# A minibinder against a Katanobacteria Nudix hydrolase domain

This site on a Nudix hydrolase domain-containing protein from Katanobacteria mixes exposed nonpolar side chains with charged groups and open backbone. A binder has to cover the greasy patches without stranding polar atoms away from water. Nothing here is measured: all structures and binding effects are model predictions.

Target sequence: MRRAVAGIVLFQNKVLIGKKVVKEGHFVSGGWHLPGGHIKENENDKDALIREFQEETQLKIRIIKKLCDSIVVETDTSLGWFICSTGTDKATPGDDLTQIDFVDKTEVATKCDSRVVRLWPPEVIDYLSR

Starting binder: QESEEEEIARKRAEFRRLQLEVVRVIHRIRRRRRNHEDAEAEKAELRRLAAEFREFLRRHGRRIFKANQEGQEEQVRLLFRKVRQVLAEDQ

This is the structural model for those sequences.
Amino acid sequence: MRRAVAGIVLFQNKVLIGKKVVKEGHFVSGGWHLPGGHIKENENDKDALIREFQEETQLKIRIIKKLCDSIVVETDTSLGWFICSTGTDKATPGDDLTQIDFVDKTEVATKCDSRVVRLWPPEVIDYLSR
Amino acid sequence: QESEEEEIARKRAEFRRLQLEVVRVIHRIRRRRRNHEDAEAEKAELRRLAAEFREFLRRHGRRIFKANQEGQEEQVRLLFRKVRQVLAEDQ
């Protein structure tokens, strides 16, 4: 089973979302997402998340807590979900992202790609709805 | 109330545990097949786990999935399709 992480990264009650590069044949290319990625060999989940956000946004994040795990059956993936904070909204898109935005928590699920949001565990949707 | 909220959280954790157990048994069956080993005991375990998971979902699914019911039901449907495929494969 592949291992991945994703982050709900907060700045002043707004949540970071990223728009993925358009790649032919990729399920979620070109849409808005909560950033994250695969955990590398010999890497723990928290270090993976910090690295992914540095690479994709050039932000330093602080992990507040783990929210839950989920399984994506279609891709045989275990995904850990974390609540995080950052000290600034001054982000630069990098790696797989073309745009970054900070949006109200309640707008995240409507702005992100509906094909991705359908896969989110109910704990994530509940958190974002508060 | 608080106890309802805690119950939902515990049931969501139980959902996750059952889901992961089913996935793990599927992986064991597929590994044994790749190694040309008999998997009948693992298939019997998968049948028992799938039945337990179905009953759990019948009792609790609507309440624990409410925030994302359609997406979660789709994931469950995909998992049971995989269960059926694995149980139907010849050794």
């Amino acid at each position: 089973m592949r291992r991945a992480v994703a982050g709900i990264v907060l700045f002043q009650n707004k949540v970071l979302i990223g728009k993925k590069v358009v790649k032919e044949g990729h399920f979620v290319s070109g849409g808005w997402h909560l950033p994250g990625g695969h955990i590398k060999e010999n890497e723990n989940d928290k270090d993976a998340l910090i690295r992914e956000f540095q690479e994709e946004t050039q932000l330093k994040i602080r992990i507040i807590k783990k929210l839950c795990d989920s399984i994506v059956v279609e891709t045989d993936t275990s995904l850990g979900w974390f609540i995080c904070s950052t000290g600034t909204d001054k982000a630069t898109p990098g790696d797989d992202l073309t745009q970054i935005d900070f949006v109200d928590k309640t707008e995240v699920a409507t702005k992100c790609d509906s094909r991705v949001v359908r896969l989110w565990p109910p704990e994530v949707i509940d958190y974002l709805s508060r | 109330q608080e106890s309802e909220e805690e119950e939902i959280a515990r049931k969501r954790a139980e959902f996750r545990r059952l889901q992961l157990e089913v996935v793990r048994v599927i992986h064991r069956i597929r590994r044994r097949r790749r190694n040309h080993e008999d998997a009948e005991a693992e298939k019997a375990e998968l049948r028992r786990l799938a039945a337990e998971f179905r009953e759990f979902l019948r009792r609790h699914g609507r309440r624990i999935f409410k925030a994302n019911q359609e997406g979660q039901e789709e994931q469950v449907r995909l998992l049971f399709r995989k269960v059926r495929q694995v149980l139907a494969e010849d050794q």

The binder's first helix crosses the target strand at Asp69 to Ile71, and its third helix meets target Val73. Between its second and third helices, a loop reaches target Val117 to Ile125. Each design makes changes to the current lead, initially the starting binder, and is judged against it. Changes carry forward only when a design becomes the lead. Residues belong to the binder unless marked as the target's.

## Along the target strand

The first design puts phenylalanine in place of Arg16 and lysine in place of Leu20, which is expected to enhance affinity. Arg16 gives up a hydrogen bond to the backbone of target Asp69 and a salt bridge to target Glu123, while the ring keeps contact with target Asp69 and Ser70 and adds Ile71. Lys20 retains target Ile71 but loses Met1. Broader nonpolar cover of the strand may outweigh the lost polar bonds, though neither change is tested alone. This becomes the current lead.

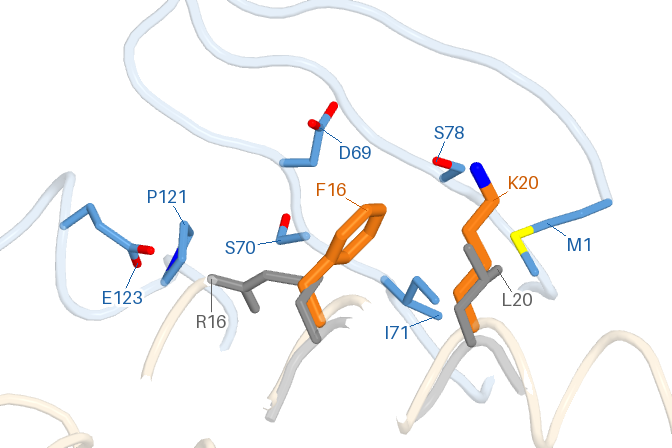
Phenylalanine in place of Arg16 and lysine in place of Leu20 near target Asp69, Ser70 and Ile71, with old side chains gray, new ones orange and target residues blue. The close-ups each come from a single predicted structure, whose polar contacts are dashed; the discussion ignores those that don't recur across predictions.

Phenylalanine in place of Gln72, with asparagine in place of Leu78, is expected to hurt badly. The ring fails to hold Gln72's contact with target Pro122, although Phe65 now rests there. Asn78 hydrogen-bonds to target Glu74, but both it and Gln75 lose target Val73, suggesting that a new polar bond poorly repays uncovering the valine.

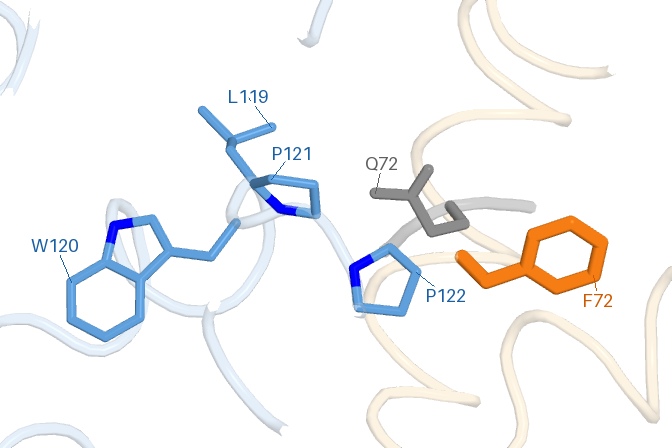
Phenylalanine in place of Gln72, beside target Trp120 and Pro122.

With methionine in place of Phe16 and phenylalanine in place of Leu79, the design is expected to reduce affinity sharply. Both keep their predecessors' partners, so the cost may lie in subtler fit. Lys20 trades target Ile71 for a salt bridge to Asp69, and Asn68 and Gln75 lose hydrogen bonds to the backbone of target Arg118 and Val73, respectively.

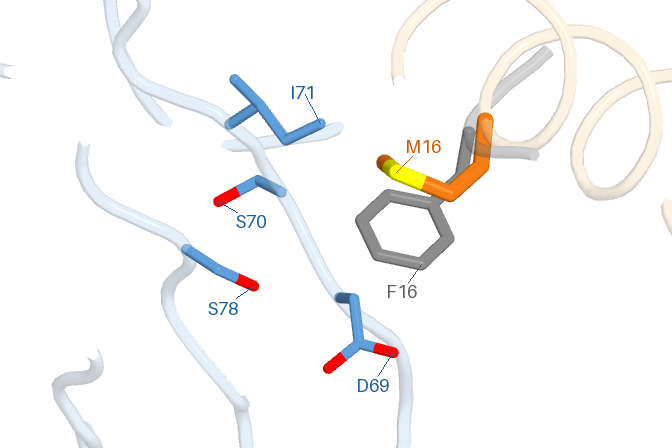
Methionine in place of Phe16, beside target Asp69, Ser70 and Ile71.

Tryptophan in place of Gln19 and tyrosine in place of Gln75 are together expected to hurt greatly. In the lead, Gln19 lies against target Ile71, while Gln75 touches target Val73 and bonds to its backbone. The variant cannot be placed reliably, so crowding by the rings is only a guess.

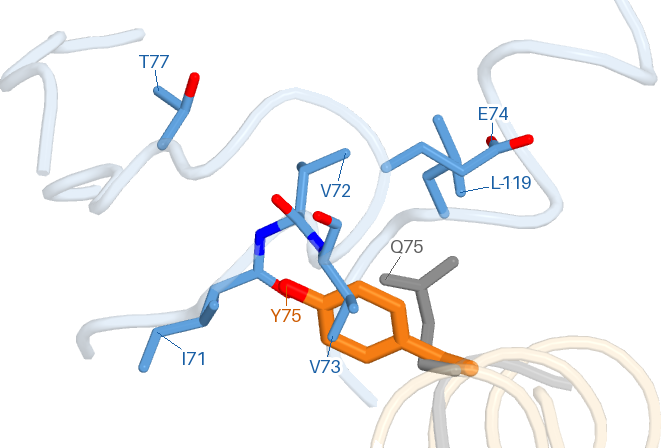
Tyrosine in place of Gln75, overlaid on the lead's pose near target Val73 and Glu74.

## The acidic helix and neighboring patches

Next come valine in place of Arg12 and methionine in place of Leu78, a pair expected to reduce affinity substantially. No dependable binding arrangement emerges. Valine lacks the length and charge with which Arg12 spans target Pro122 and Glu123 and pairs with Asp126, but altering Leu78's contact with target Val73 and Glu74 could also matter.

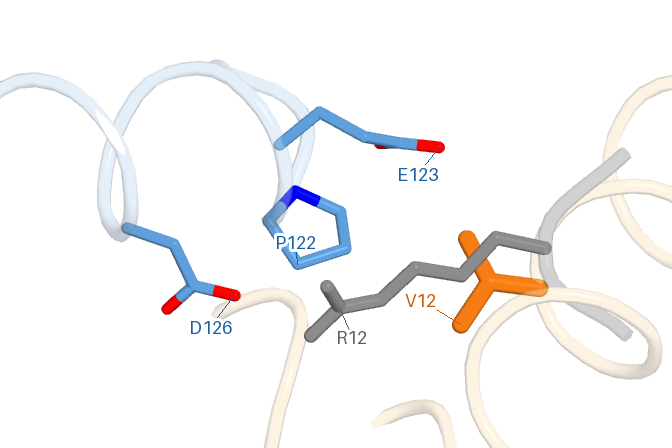
Valine in place of Arg12, with target Pro122, Glu123 and Asp126.

Histidine in place of Phe65, plus tyrosine in place of Lys82, is also expected to hurt severely. Phe65 only grazes target Pro122, and Lys82 leans on target Val73. With the variant's position uncertain, these modest contacts leave the loss unexplained.

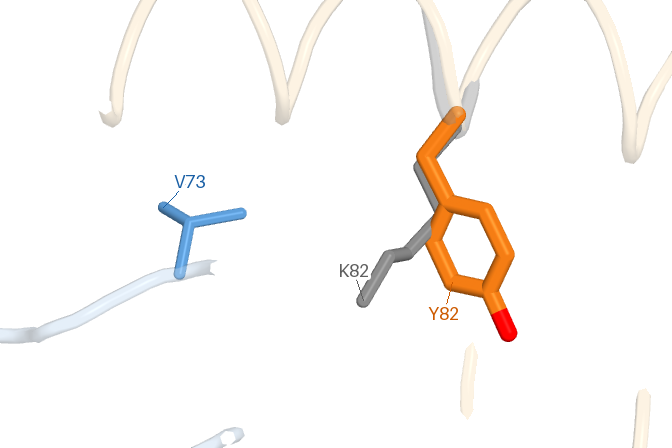
Tyrosine in place of Lys82, overlaid on the lead's pose beside target Val73.

A design with lysine in place of Arg12 and tyrosine in place of Leu78 is expected to reduce affinity markedly. Lysine keeps the charge but loses the bridge to target Asp126 and merely brushes Glu123, so arginine's reach and broad tip may matter. Tyr78 adds contact with target Leu119 and a hydrogen bond to target Glu74, while Gln75 stops resting against target Val73.

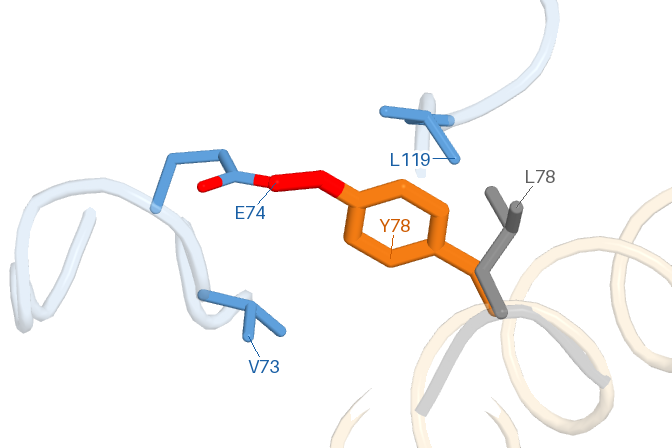
Tyrosine in place of Leu78 near target Val73, Glu74 and Leu119, with the old binder overlaid on the new pose.

Arginine in place of Phe16, alongside histidine in place of Gly71, is expected to hurt considerably. Arg16 regains its bonds to target Asp69 and Glu123 but forfeits the ring's packing along the strand. Where glycine hardly reaches target Arg118, histidine bonds to the target backbone from Val117 to Trp120, and Asn68 loses its bond to target Arg118. Extra hydrogen bonds need not mean a better prediction, perhaps because they displace water and existing partners.

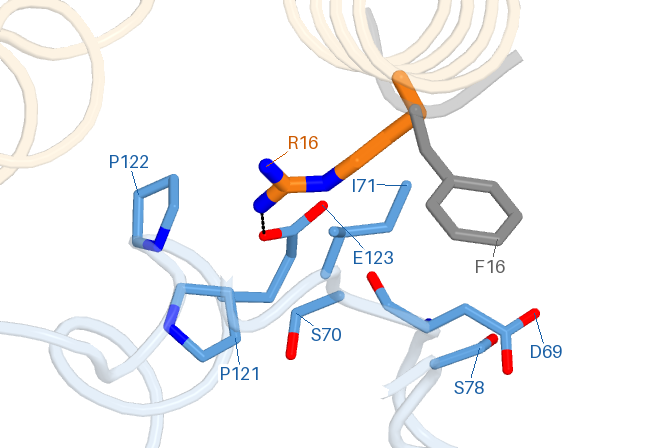
Arginine in place of Phe16, near target Asp69, Ile71 and Glu123.

## The binder's loop and third helix

Leucine in place of both Asn68 and Glu74 is expected to reduce affinity steeply. The model finds no convincing placement. Leucine's side chain can reproduce neither Asn68's hydrogen bonds to the backbone of target Arg118 and Trp120 nor the salt bridge from binder Glu74 to that arginine.

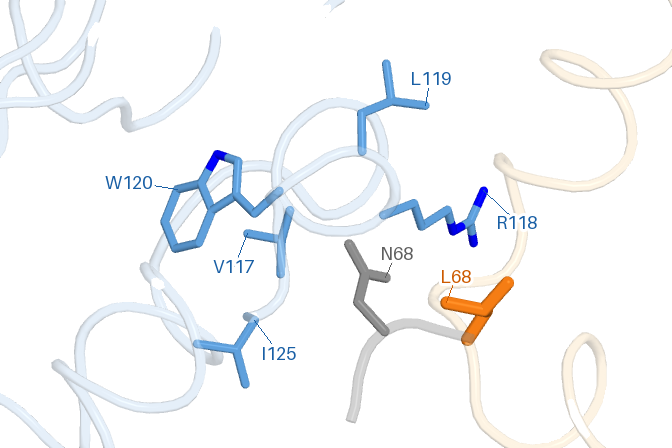
Leucine in place of Asn68, near target Arg118 and Trp120.

Asparagine in place of Ala67 and aspartate in place of Gln75 are expected to hurt a great deal. Alanine's contact with target Ile125 disappears. Asp75 still touches target Val73 but loses the backbone bond, plausibly because it is shorter and has no side-chain donor.

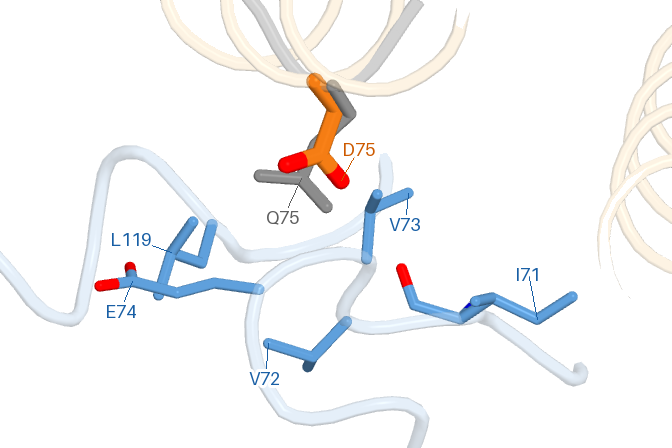
Aspartate in place of Gln75, beside target Val73 and Glu74.

Arginine in place of Gln72, combined with valine in place of Leu78, is expected to reduce affinity. Arg72 exchanges contact with target Pro122 for a bond to the backbone of target Leu119, and the shorter valine keeps target Val73 but misses target Glu74. Gln75 loses its backbone bond. New contacts from Val23 and Lys82 to target Asp76 apparently fall short of compensating.

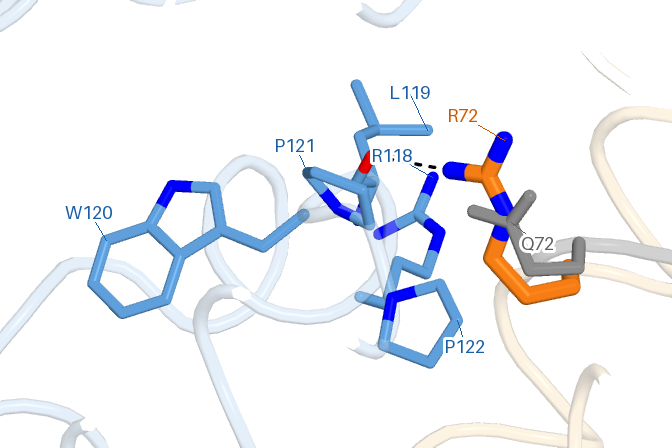
Arginine in place of Gln72, near target Leu119 and Pro122.

With tryptophan in place of Gln75 and histidine in place of Leu78, the design is expected to hurt heavily. Both original residues cover target Val73. Rigid rings may fit poorly there, but the modelled complex is too uncertain to tell.

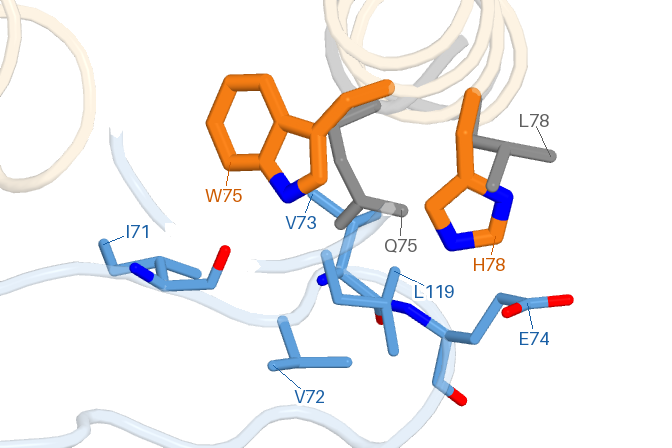
Tryptophan in place of Gln75 and histidine in place of Leu78, overlaid on the lead's pose around target Val73.

Phenylalanine in place of Gln19, together with leucine in place of Asn68, is expected to reduce affinity greatly. Again no trustworthy arrangement appears. Asn68's backbone bonds are a plausible casualty, though the ring replacing Gln19 beside target Ile71 may contribute.

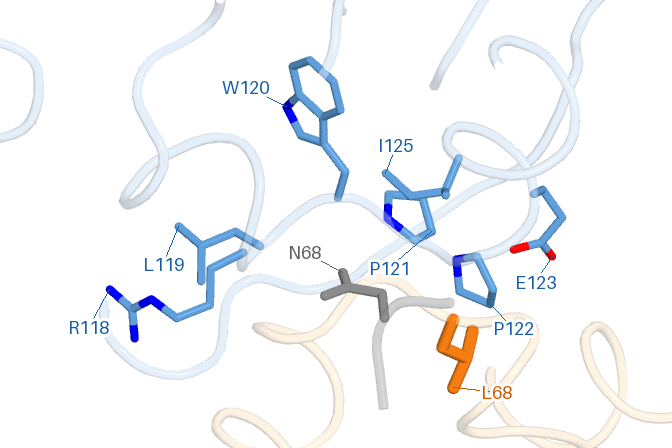
Leucine in place of Asn68, overlaid on the lead's pose near target Arg118, Trp120 and Ile125.

## Around target Pro122

Serine in place of Arg12 and leucine in place of Gln72 are expected to hurt badly. Both original residues touch target Pro122, and serine cannot form a salt bridge with target Asp126. The variant's position is unresolved, so its new contacts are unknown.

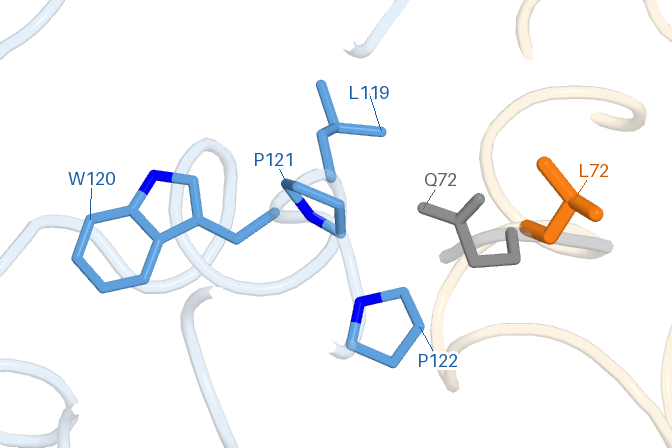
Leucine in place of Gln72, beside target Trp120 and Pro122.

A large loss is expected from phenylalanine in place of Gln72 with glutamate in place of Lys82. Phe72 again finds no lasting partner, while Phe65 picks up target Pro122. Glu82 only skims target Val73, and its charge may be unwelcome near target Glu74 and Asp76.

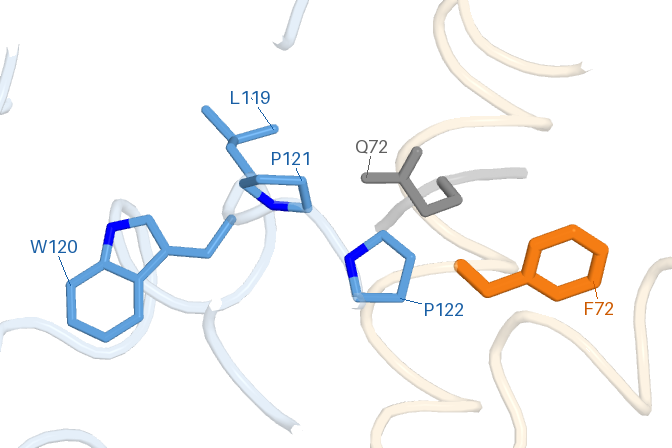
Phenylalanine in place of Gln72, near target Pro121 and Pro122.

Glutamine in place of Arg12, paired with proline in place of Gly71, is expected to reduce affinity sharply. Gln12 keeps only target Glu123, leaving Lys66 to bridge to target Asp126. Pro71 presses against target Arg118, whose backbone bond to Asn68 disappears. A substitute salt bridge apparently does not offset these disruptions.

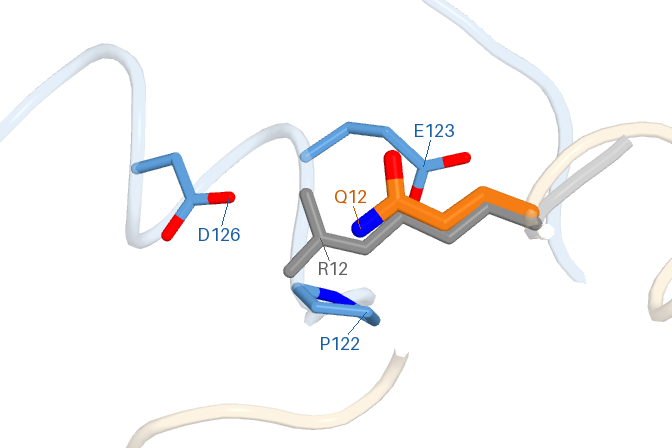
Glutamine in place of Arg12, with target Pro122, Glu123 and Asp126.

Valine in place of Ile64 and methionine in place of Phe65 are expected to help. Both positions only graze target Pro122, before and after. The gains lie elsewhere: Lys20 reaches target Met1, and Val23 and His27 settle against target Asp76. Smaller side chains in the second helix may let the binder sit differently, an indirect effect that the local contacts cannot establish. This becomes the current lead.

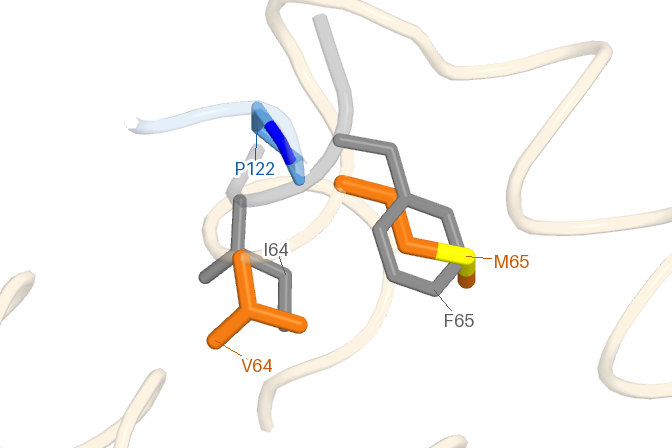
Valine in place of Ile64 and methionine in place of Phe65, beside target Pro122.

## What the target asks of a binder

The best design overall carries Phe16, Lys20, Val64 and Met65. Its interface is predicted with confidence, and it is expected to bind much better than the starting binder.

Final binder: QESEEEEIARKRAEFFRLQKEVVRVIHRIRRRRRNHEDAEAEKAELRRLAAEFREFLRRHGRRVMKANQEGQEEQVRLLFRKVRQVLAEDQ

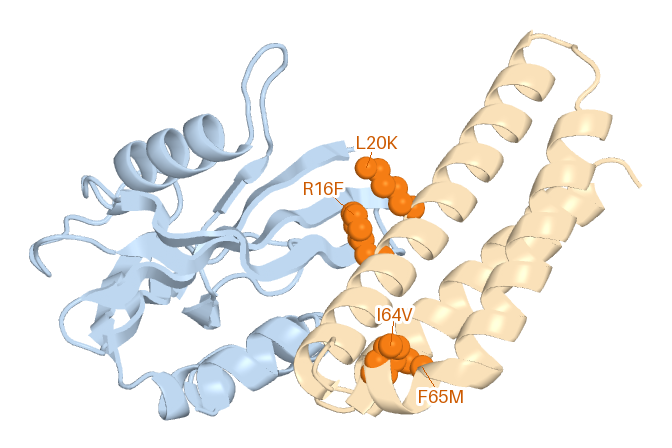
The final complex, with the target pale blue, the binder pale orange and side chains that differ from the start as orange spheres.

Since every change comes paired, preferences at single positions remain inferences. On the first helix, the predictions favor arginine at 12, spanning target Pro122 and Glu123 to reach Asp126, and an aromatic ring at 16 over target Asp69 to Ile71. Gln19 and Lys20 complete the cover of target Ile71.

In the loop and third helix, they favor a small nonpolar residue at 67 against target Ile125, glycine at 71, and amides at 68, 72 and 75 that bond to exposed target backbone. Leu78, Leu79 and Lys82 surround target Val73, while binder Glu74 pairs with target Arg118 and Lys82 with target Asp76.

The predictions disfavor designs that shorten Arg12, replace those amides, or put rings at 19 or around target Val73. They leave more room for modest, nonpolar trimming at 64 and 65, on the edge of the interface.